User: A tryptophan sits in a loop of the site on my target, a Co-chaperone DjlA N-terminal domain-containing protein from Caudoviricetes.

The target sequence is: MGLFGFGKKKVSQKVEQMRATAGKLESKDTVEAGIAVMVGVAFADKSCSDEEIEILENVIESDDTFAEWRSETQAMTNKWIAKFQKFHRGAMMDLEKEFNDLKGDPAGQKRALLCGIAVAEDDEGIGAEEKAFLEKVAGWAGIRLDTML

The starting minibinder is: MTEIEELKEEAERELNEVTERMEERLEEAEEEGFSPSAVRLLSRIMGIIIFFYAFYIRQLEELEEQ

Predicted complex (target, then binder):
């Protein structure tokens, strides 16, 4: 039903999935990696123009819909939005570095990927561009994405 | 009702209101002529916001359990 990707029946299911994923994040490094993967999912479809992205950023910054952001989380999210918008390949390199910094924490790497999966999934599954992005990130962690789906 | 329970109930009400407003904002974006790709990008960023409401609510639940 919804262009939002949740559908009314599935909104409560999606929120519950996100609560479970959020409760598994244990460190600041894992939270940032999760944010970065979620933003990467959002930008996996590269068909938006720079003008459209700039307009969307202004909506996010000024619309009351977004007024309840926690400031630290908002700063991290805006940082990664800017990275992916400005230079997508550079953002991918920065994301790989974030994931490599977590090589001592395989559970944290999985949790960060689960954040991305939660944002990518809708009523029809995961789109091809989002799946390719998640497969690349999973590869950095030595994880087969199909074991997490 | 404890103070943590009250904060949690308020956060859950805010999440429901924000979710409804998000659906309205996506309809407005379509009416403003945003491409399907732009609407999808906005929707995914909204999903990140929902994630942080869920994160905040989960942290409150953990405090209740202590």
């Amino acid at each position: 039903m919804g262009l939002f990707g949740f559908g009314k029946k599935k909104v409560s299911q999606k929120v519950e999935q996100m609560r479970a994923t959020a409760g598994k994040l244990e460190s600041k490094d894992t939270v940032e990696a999760g944010i970065a993967v979620m933003v990467g999912v959002a930008f996996a479809d590269k068909s938006c123009s720079d003008e459209e992205i700039e307009i969307l950023e202004n909506v996010i910054e000024s619309d009351d819909t977004f007024a309840e952001w926690r400031s630290e989380t908002q700063a991290m999210t805006n940082k990664w939005i800017a990275k992916f918008q400005k230079f997508h390949r550079g953002a991918m390199m920065d994301l790989e570095k974030e994931f490599n910094d977590l090589k001592g924490d395989p559970a944290g790497q999985k949790r960060a990927l689960l954040c991305g999966i939660a944002v990518a999934e809708d009523d029809e599954g995961i789109g091809a561009e989002e799946k390719a992005f998640l497969e690349k990130v999973a590869g950095w962690a030595g994880i087969r994405l199909d074991t997490m789906l | 009702m404890t103070e943590i329970e009250e904060l949690k109930e308020e956060a859950e009400r805010e999440l429901n209101e924000v979710t409804e407003r998000m659906e309205e904002r996506l309809e407005e974006a379509e009416e403003e002529g945003f491409s399907p790709s732009a609407v999808r990008l906005l929707s995914r960023i909204m999903g990140i916001i929902i994630f942080f409401y869920a994160f905040y609510i989960r942290q409150l639940e953990e405090l209740e359990e202590q």

How do they fit together?

Advisor: Every structure and binding outcome here is a prediction from a modelled interface, with nothing measured. The binder has two helices joined by a loop. Its second helix lays hydrophobic side chains against target Trp69, Phe66, Ile60, Met38 and Met18, while salt bridges reach target Arg19, Asp45, Asp63 and Glu130. Each step mutates the binder and is compared with the running best, initially your starting design.

User: After p.Leu41Phe, does the binder attach better?

Advisor: Yes, it is predicted to attach better. Binder Leu41, in the second helix, rests against target Ala42, Phe43, Cys48 and Leu56. Phenylalanine keeps those neighbours and also reaches target Ile53, so the larger ring probably fills this hydrophobic pocket more completely. This design becomes the running best.

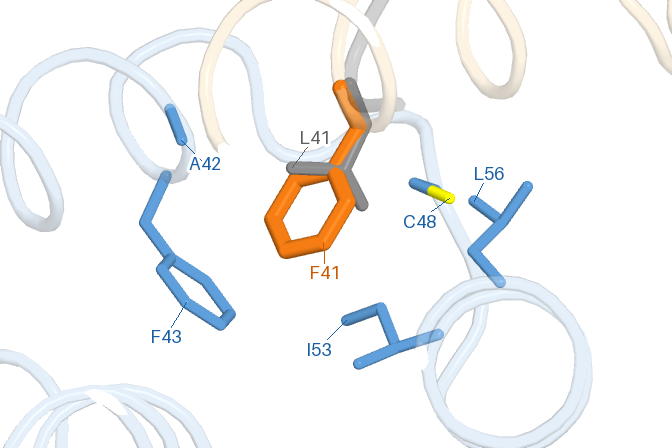
The p.Leu41Phe site, with the old side chain gray, the new one orange, and target Ala42, Phe43, Cys48, Ile53 and Leu56 blue. Dashes in these pictures mark polar contacts in a single prediction; the discussion ignores those that don't recur across predictions.

User: Do p.Glu14Gln, p.Phe41Leu, p.Ile50Leu and p.Phe55Arg together weaken or strengthen binding?

Advisor: Neither; predicted binding is steady, and the running best stays. Binder Leu41 gives up target Ile53, and binder Leu50 retains only target Val15. Binder Arg55 adds a hydrogen bond to the backbone of target Leu25, which may offset the lost packing.

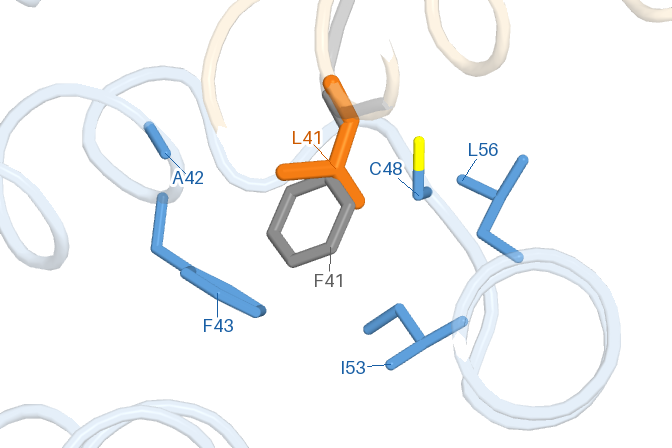
The p.Phe41Leu site with target Ala42, Phe43, Ile53 and Leu56.

User: How do p.Ser37Phe, p.Phe41Tyr, p.Leu42Tyr and p.Ala54Tyr affect recognition of the target?

Advisor: Predicted recognition suffers greatly, so they are dropped. Binder position 37 loses its hydrogen bond to target Ser47, and binder Glu12 its salt bridge to target Arg19. Binder Tyr41 bonds to target Glu57 but leaves target Cys48 and Leu56. So much added bulk may fit poorly, though no single mutation can be blamed.

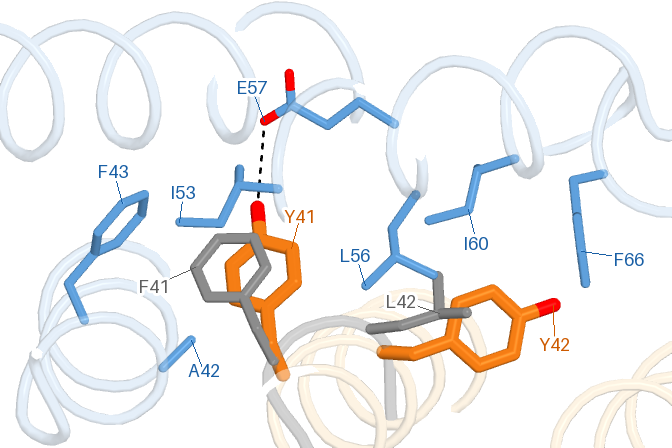
The p.Phe41Tyr and p.Leu42Tyr sites with target Phe43, Leu56, Glu57 and Ile60.

User: Suppose p.Phe41Leu, p.Tyr53Asn and p.Phe55Ile go in. What happens to binding?

Advisor: Predicted binding decreases, and the running best stands. Binder Leu41 again falls short of target Ile53, while binder Leu42 loses target Ile60. Binder Ile55 keeps the ring's partners, target Ala22 and Val31, and binder position 53 remains marginal. Thinner hydrophobic packing is a plausible cause.

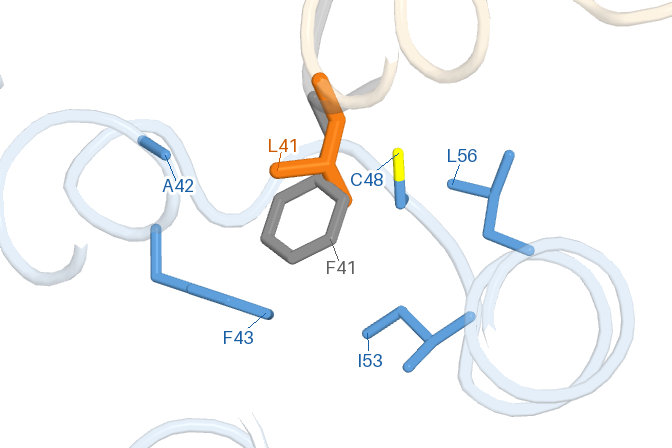
The p.Phe41Leu site beside target Phe43, Cys48, Ile53 and Leu56.

User: With p.Arg25Ala, p.Gly47Ile and p.Gln59Lys, does it attach better?

Advisor: Yes, modelled attachment improves, and all three are carried forward. Binder Gly47, in the second helix, only grazes the target, whereas isoleucine lies against target Phe6, Lys14 and Met18. Binder Ala25 gives up target Val59, and binder position 59 has no lasting contact either way. Filling the space beside the glycine is the likeliest explanation, and glycine is also a poor helix former, but that mutation is not tested alone.

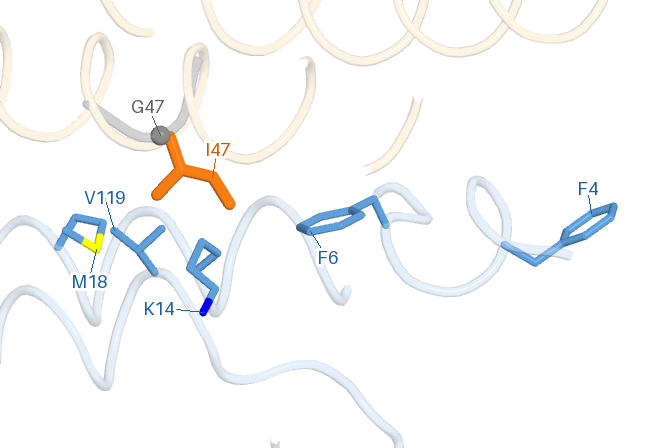
The p.Gly47Ile site with target Phe4, Phe6, Lys14 and Met18.

User: Do p.Arg21Ile, p.Arg40Asp, p.Leu42Met and p.Phe51Met weaken or strengthen binding?

Advisor: They sharply weaken predicted binding and are discarded. The binder cannot be placed reliably, so only the old contacts offer clues. Binder Arg21 and Arg40 pair with target Asp63 and Asp45, and binder Phe51 nestles among target Ala22, Leu25, Met38 and Cys115. Removing those positive charges and putting an acid near target Asp45 could both be costly.

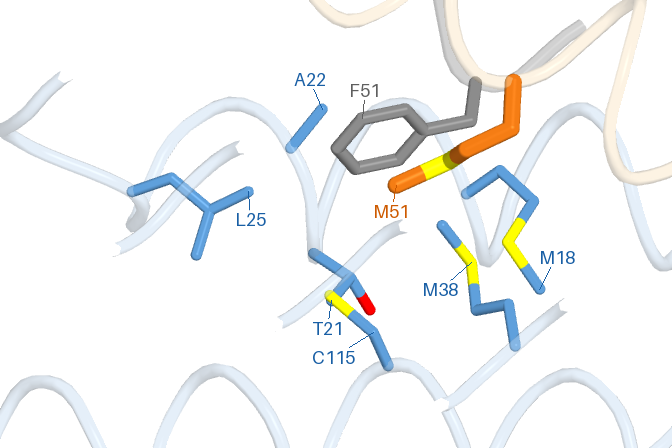
The p.Phe51Met site with target Ala22, Leu25, Met38 and Cys115.

User: What do p.Arg40Val, p.Tyr53Phe, p.Arg58Glu and p.Glu61Pro do to recognition?

Advisor: Recognition is predicted to suffer, so none is kept. Binder Val40 cannot keep the salt bridge to target Asp45, although binder Glu58 gains one to target Arg19 and binder Phe53 stays against target Trp69. The lost charge pair may matter, as may a proline disturbing the second helix.

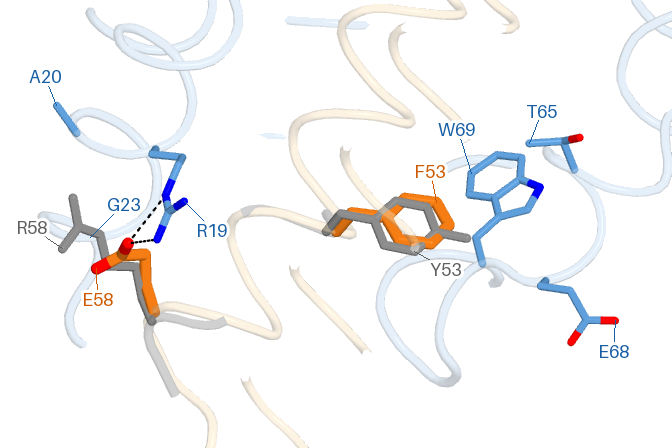
The p.Arg58Glu and p.Tyr53Phe sites with target Arg19, Gly23 and Trp69.

User: What happens to binding with p.Arg44Lys alone?

Advisor: Predicted binding stays put, as does the running best. Lysine preserves the salt bridge to target Glu130 and the packing against target Val41, Ala42 and Val119. It loses arginine's hydrogen bond to the backbone of target Ala120, which suggests that a long, positive side chain matters more than that bond.

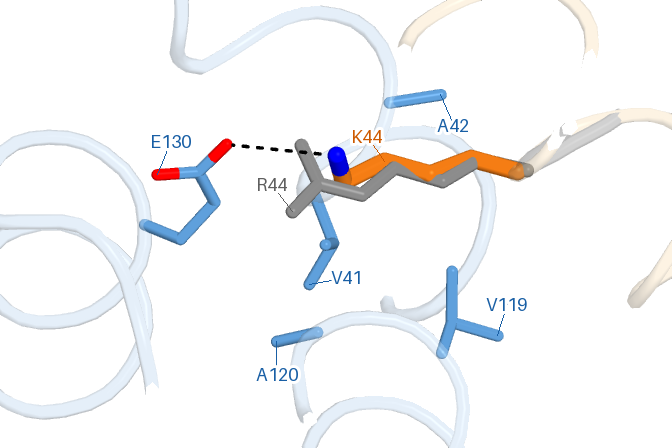
The p.Arg44Lys site with target Val119, Ala120 and Glu130.

User: Is attachment better after p.Glu32Arg, p.Arg44Lys and p.Ile45Met?

Advisor: No, it is predicted to be about as before, and they are not adopted. Binder Met45 meets target Ile60 and Ile81 just as isoleucine does, so this spot appears to accept another hydrophobic shape. Binder Lys44 still pairs with target Glu130, and binder Arg32 merely brushes the target.

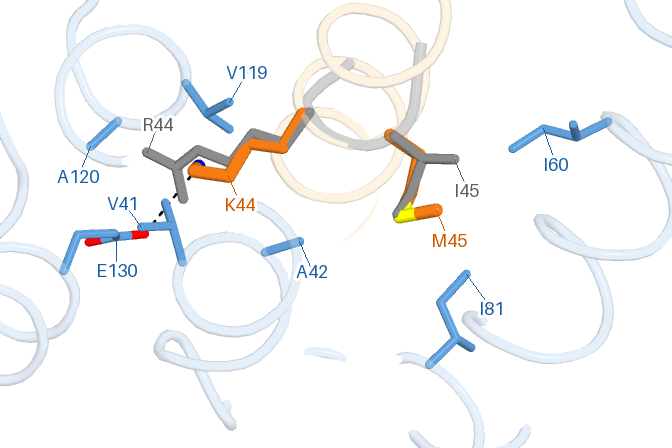
The p.Arg44Lys and p.Ile45Met sites with target Ile60, Ile81 and Glu130.

User: Does p.Phe51Lys weaken or strengthen binding?

Advisor: It greatly weakens computed binding and is rejected. Binder Phe51 occupies a nonpolar pocket formed by target Ala22, Leu25, Met38 and Cys115. Lysine instead touches target Ala118, and the binder shifts, losing its salt bridge to target Arg19. The pocket probably cannot accommodate a buried charge in place of the ring.

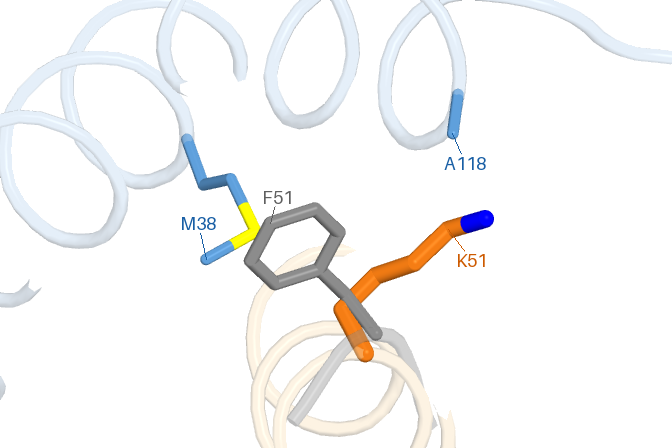
The p.Phe51Lys site with target Met38 and Ala118, the old binder overlaid on the new pose.

User: How does recognition respond to p.Leu15Phe, p.Glu23Arg, p.Ala38Val and p.Leu42Phe?

Advisor: It suffers badly in the prediction, and the running best stays. Binder Phe15 and Val38 reach additional target residues, but binder position 23 loses target Lys8, and the backbone of binder Ser35 loses its hydrogen bond to target Glu52. Crowding, or reversing a charge near a lysine, could be responsible.

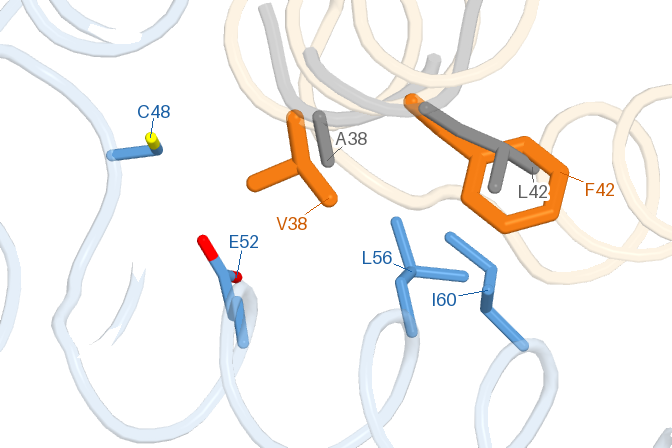
The p.Ala38Val and p.Leu42Phe sites with target Cys48, Glu52, Leu56 and Ile60.

User: If p.Ala38Ile goes in, what happens?

Advisor: Binding is expected to decrease, so alanine remains. Binder Ala38, early in the second helix, sits against target Glu52. Isoleucine adds target Cys48 and Leu56, but in the binder's loop Ser35 loses its hydrogen bonds to target Glu52, and Phe34 its packing there. The bigger side chain seems to push the loop away.

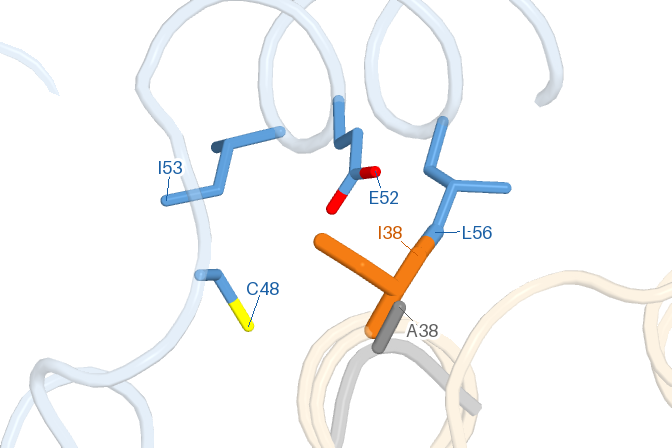
The p.Ala38Ile site with target Cys48, Glu52, Ile53 and Leu56.

User: Does the binder attach better after p.Glu14Gln?

Advisor: No, modelled attachment is about as before, and the running best is unchanged. Binder Glu14, in the first helix, has no stable partner, while neutral glutamine forms a hydrogen bond to target Glu68. That bond may be worth little because water competes for it.

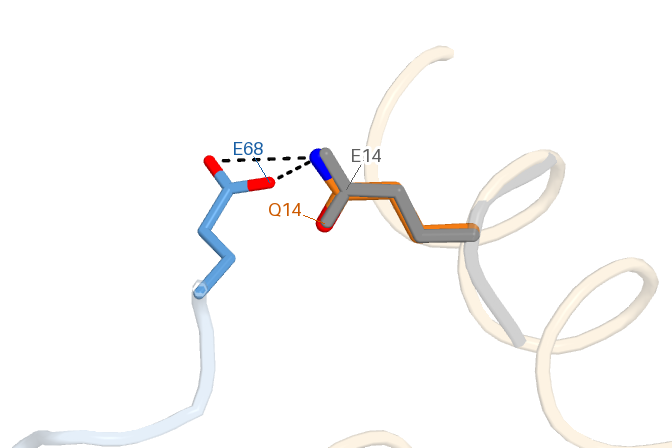
The p.Glu14Gln site with target Glu68.

User: Is binding weaker or stronger with p.Val18Ser, p.Thr19Tyr, p.Ile49Trp and p.Phe55Asp?

Advisor: It is predicted to be far weaker, so they are set aside. Binder Ser18 trades target Thr65 and Phe66 for Trp69, and binder Asp55 loses target Val31. Binder Tyr19 and Trp49 both gain contacts. Polar groups on nonpolar surfaces, or an oversized tryptophan, may outweigh those gains.

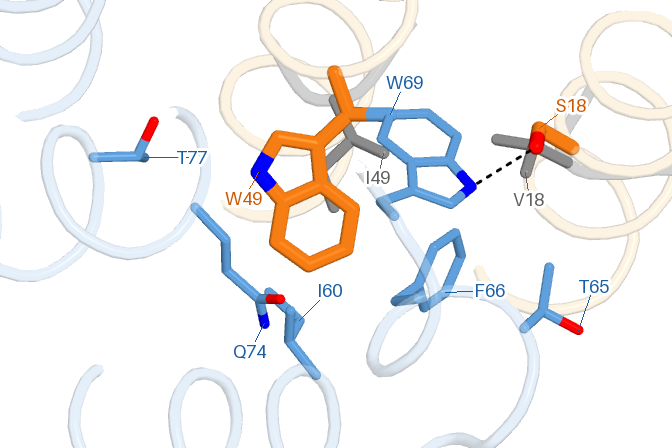
The p.Ile49Trp and p.Val18Ser sites with target Ile60, Thr65, Phe66 and Trp69.

User: What is the effect of p.Met46Gln on recognition?

Advisor: Predicted recognition suffers, and methionine is retained. Binder Met46, midway along the second helix, leans on target Phe66. Glutamine loses that contact and only skims target Leu3. Since the two side chains are similar in size, polarity is the likely problem.

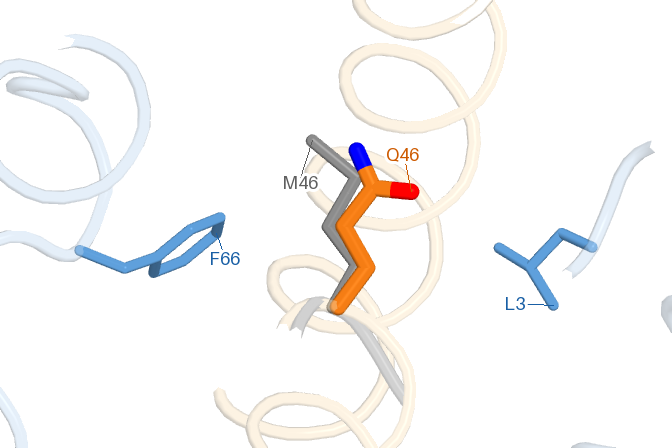
The p.Met46Gln site with target Leu3 and Phe66.

User: Suppose p.Leu7Lys, p.Phe52Ile, p.Phe55Tyr and p.Glu62Lys go in. What happens to binding?

Advisor: Predicted binding increases, and all four join the running best. Binder Ile52 keeps target Trp69 and Thr73 but releases Ile35 and Thr77. Binder Tyr55 keeps target Val31 and exchanges target Ala22 for Thr73. Binder Lys7 and Lys62 make little or no contact. The smaller residue at binder position 52 might let the tyrosine settle better, but the contacts do not clearly explain the gain.

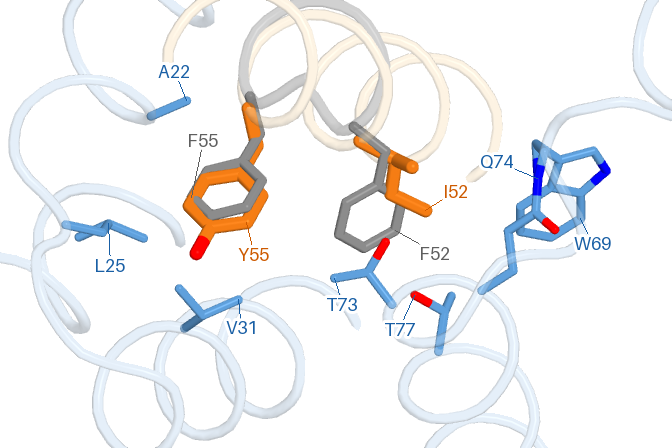
The p.Phe52Ile and p.Phe55Tyr sites with target Val31, Trp69 and Thr73.

User: After p.Val18Ala, p.Glu30Lys and p.Ile52Val, does it attach better?

Advisor: No, computed attachment is much the same, so the running best holds. Binder Ala18 still touches target Phe66, while binder Lys30 loses the hydrogen bond to target Leu3 and binder Val52 loses target Trp69. A new hydrogen bond from binder Arg44 to the backbone of target Val119 may help compensate.

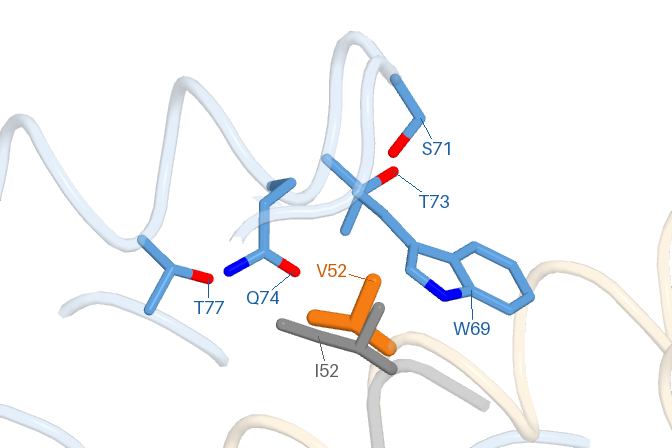
The p.Ile52Val site with target Trp69 and Thr73.

User: Do p.Glu12Leu, p.Phe34Trp, p.Ile45Ser and p.Glu61Leu weaken or strengthen binding?

Advisor: They severely weaken predicted binding and are not kept. No trustworthy arrangement of the complex emerges. In the running best, binder Glu12 and Glu61 both pair with target Arg19, binder Phe34 covers target Ile55 and Leu56, and binder Ile45 meets target Ile60 and Ile81. Losing the charge pairs while placing a small polar residue on a hydrophobic patch may be too much.

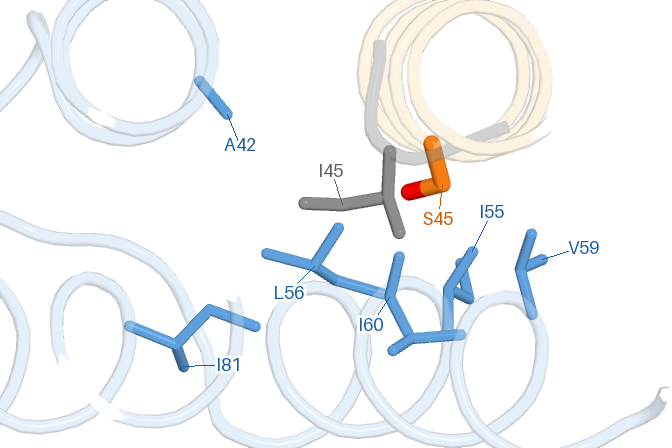
The p.Ile45Ser site with target Leu56, Ile60 and Ile81.

User: Which design is best overall?

Advisor: It is the one combining p.Leu41Phe; then p.Arg25Ala, p.Gly47Ile and p.Gln59Lys; then p.Leu7Lys, p.Phe52Ile, p.Phe55Tyr and p.Glu62Lys. Its predicted binding is far better than the start's, and its interface is modelled with confidence.

Its sequence is: MTEIEEKKEEAERELNEVTERMEEALEEAEEEGFSPSAVRFLSRIMIIIIFIYAYYIRKLEKLEEQ

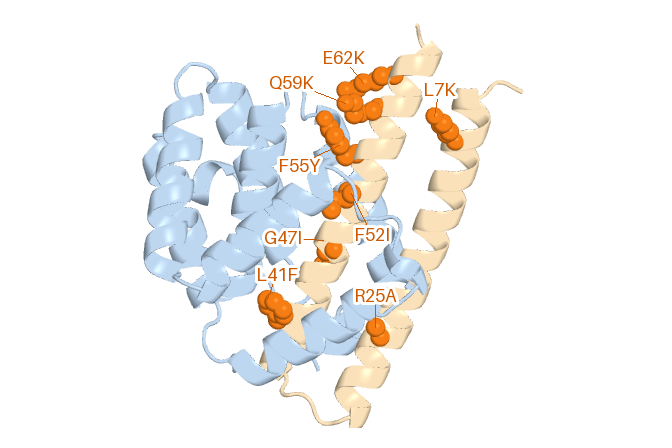
The whole final complex, with the target pale blue, the binder pale orange and side chains that differ from the start as orange spheres.

User: What does this target want from a binder?

Advisor: The predictions favor a hydrophobic face along the binder's second helix. Single mutations give the clearest support to binder Phe41 by target Ile53, binder Met46 against target Phe66, binder Phe51 in the pocket at target Met38, and a small binder Ala38 beside target Glu52. Binder position 44 suits either arginine or lysine, facing target Glu130.

Grouped mutations give less certain support to binder Ile47, Ile52 and Tyr55, to a hydrophobic residue at binder position 45, and to charges complementing target Arg19, Asp45 and Asp63. The predictions disfavor a positive charge at binder position 51, a polar side chain at 46 and bulk at 38, and they caution against adding several large rings at once, even when those rings make new contacts.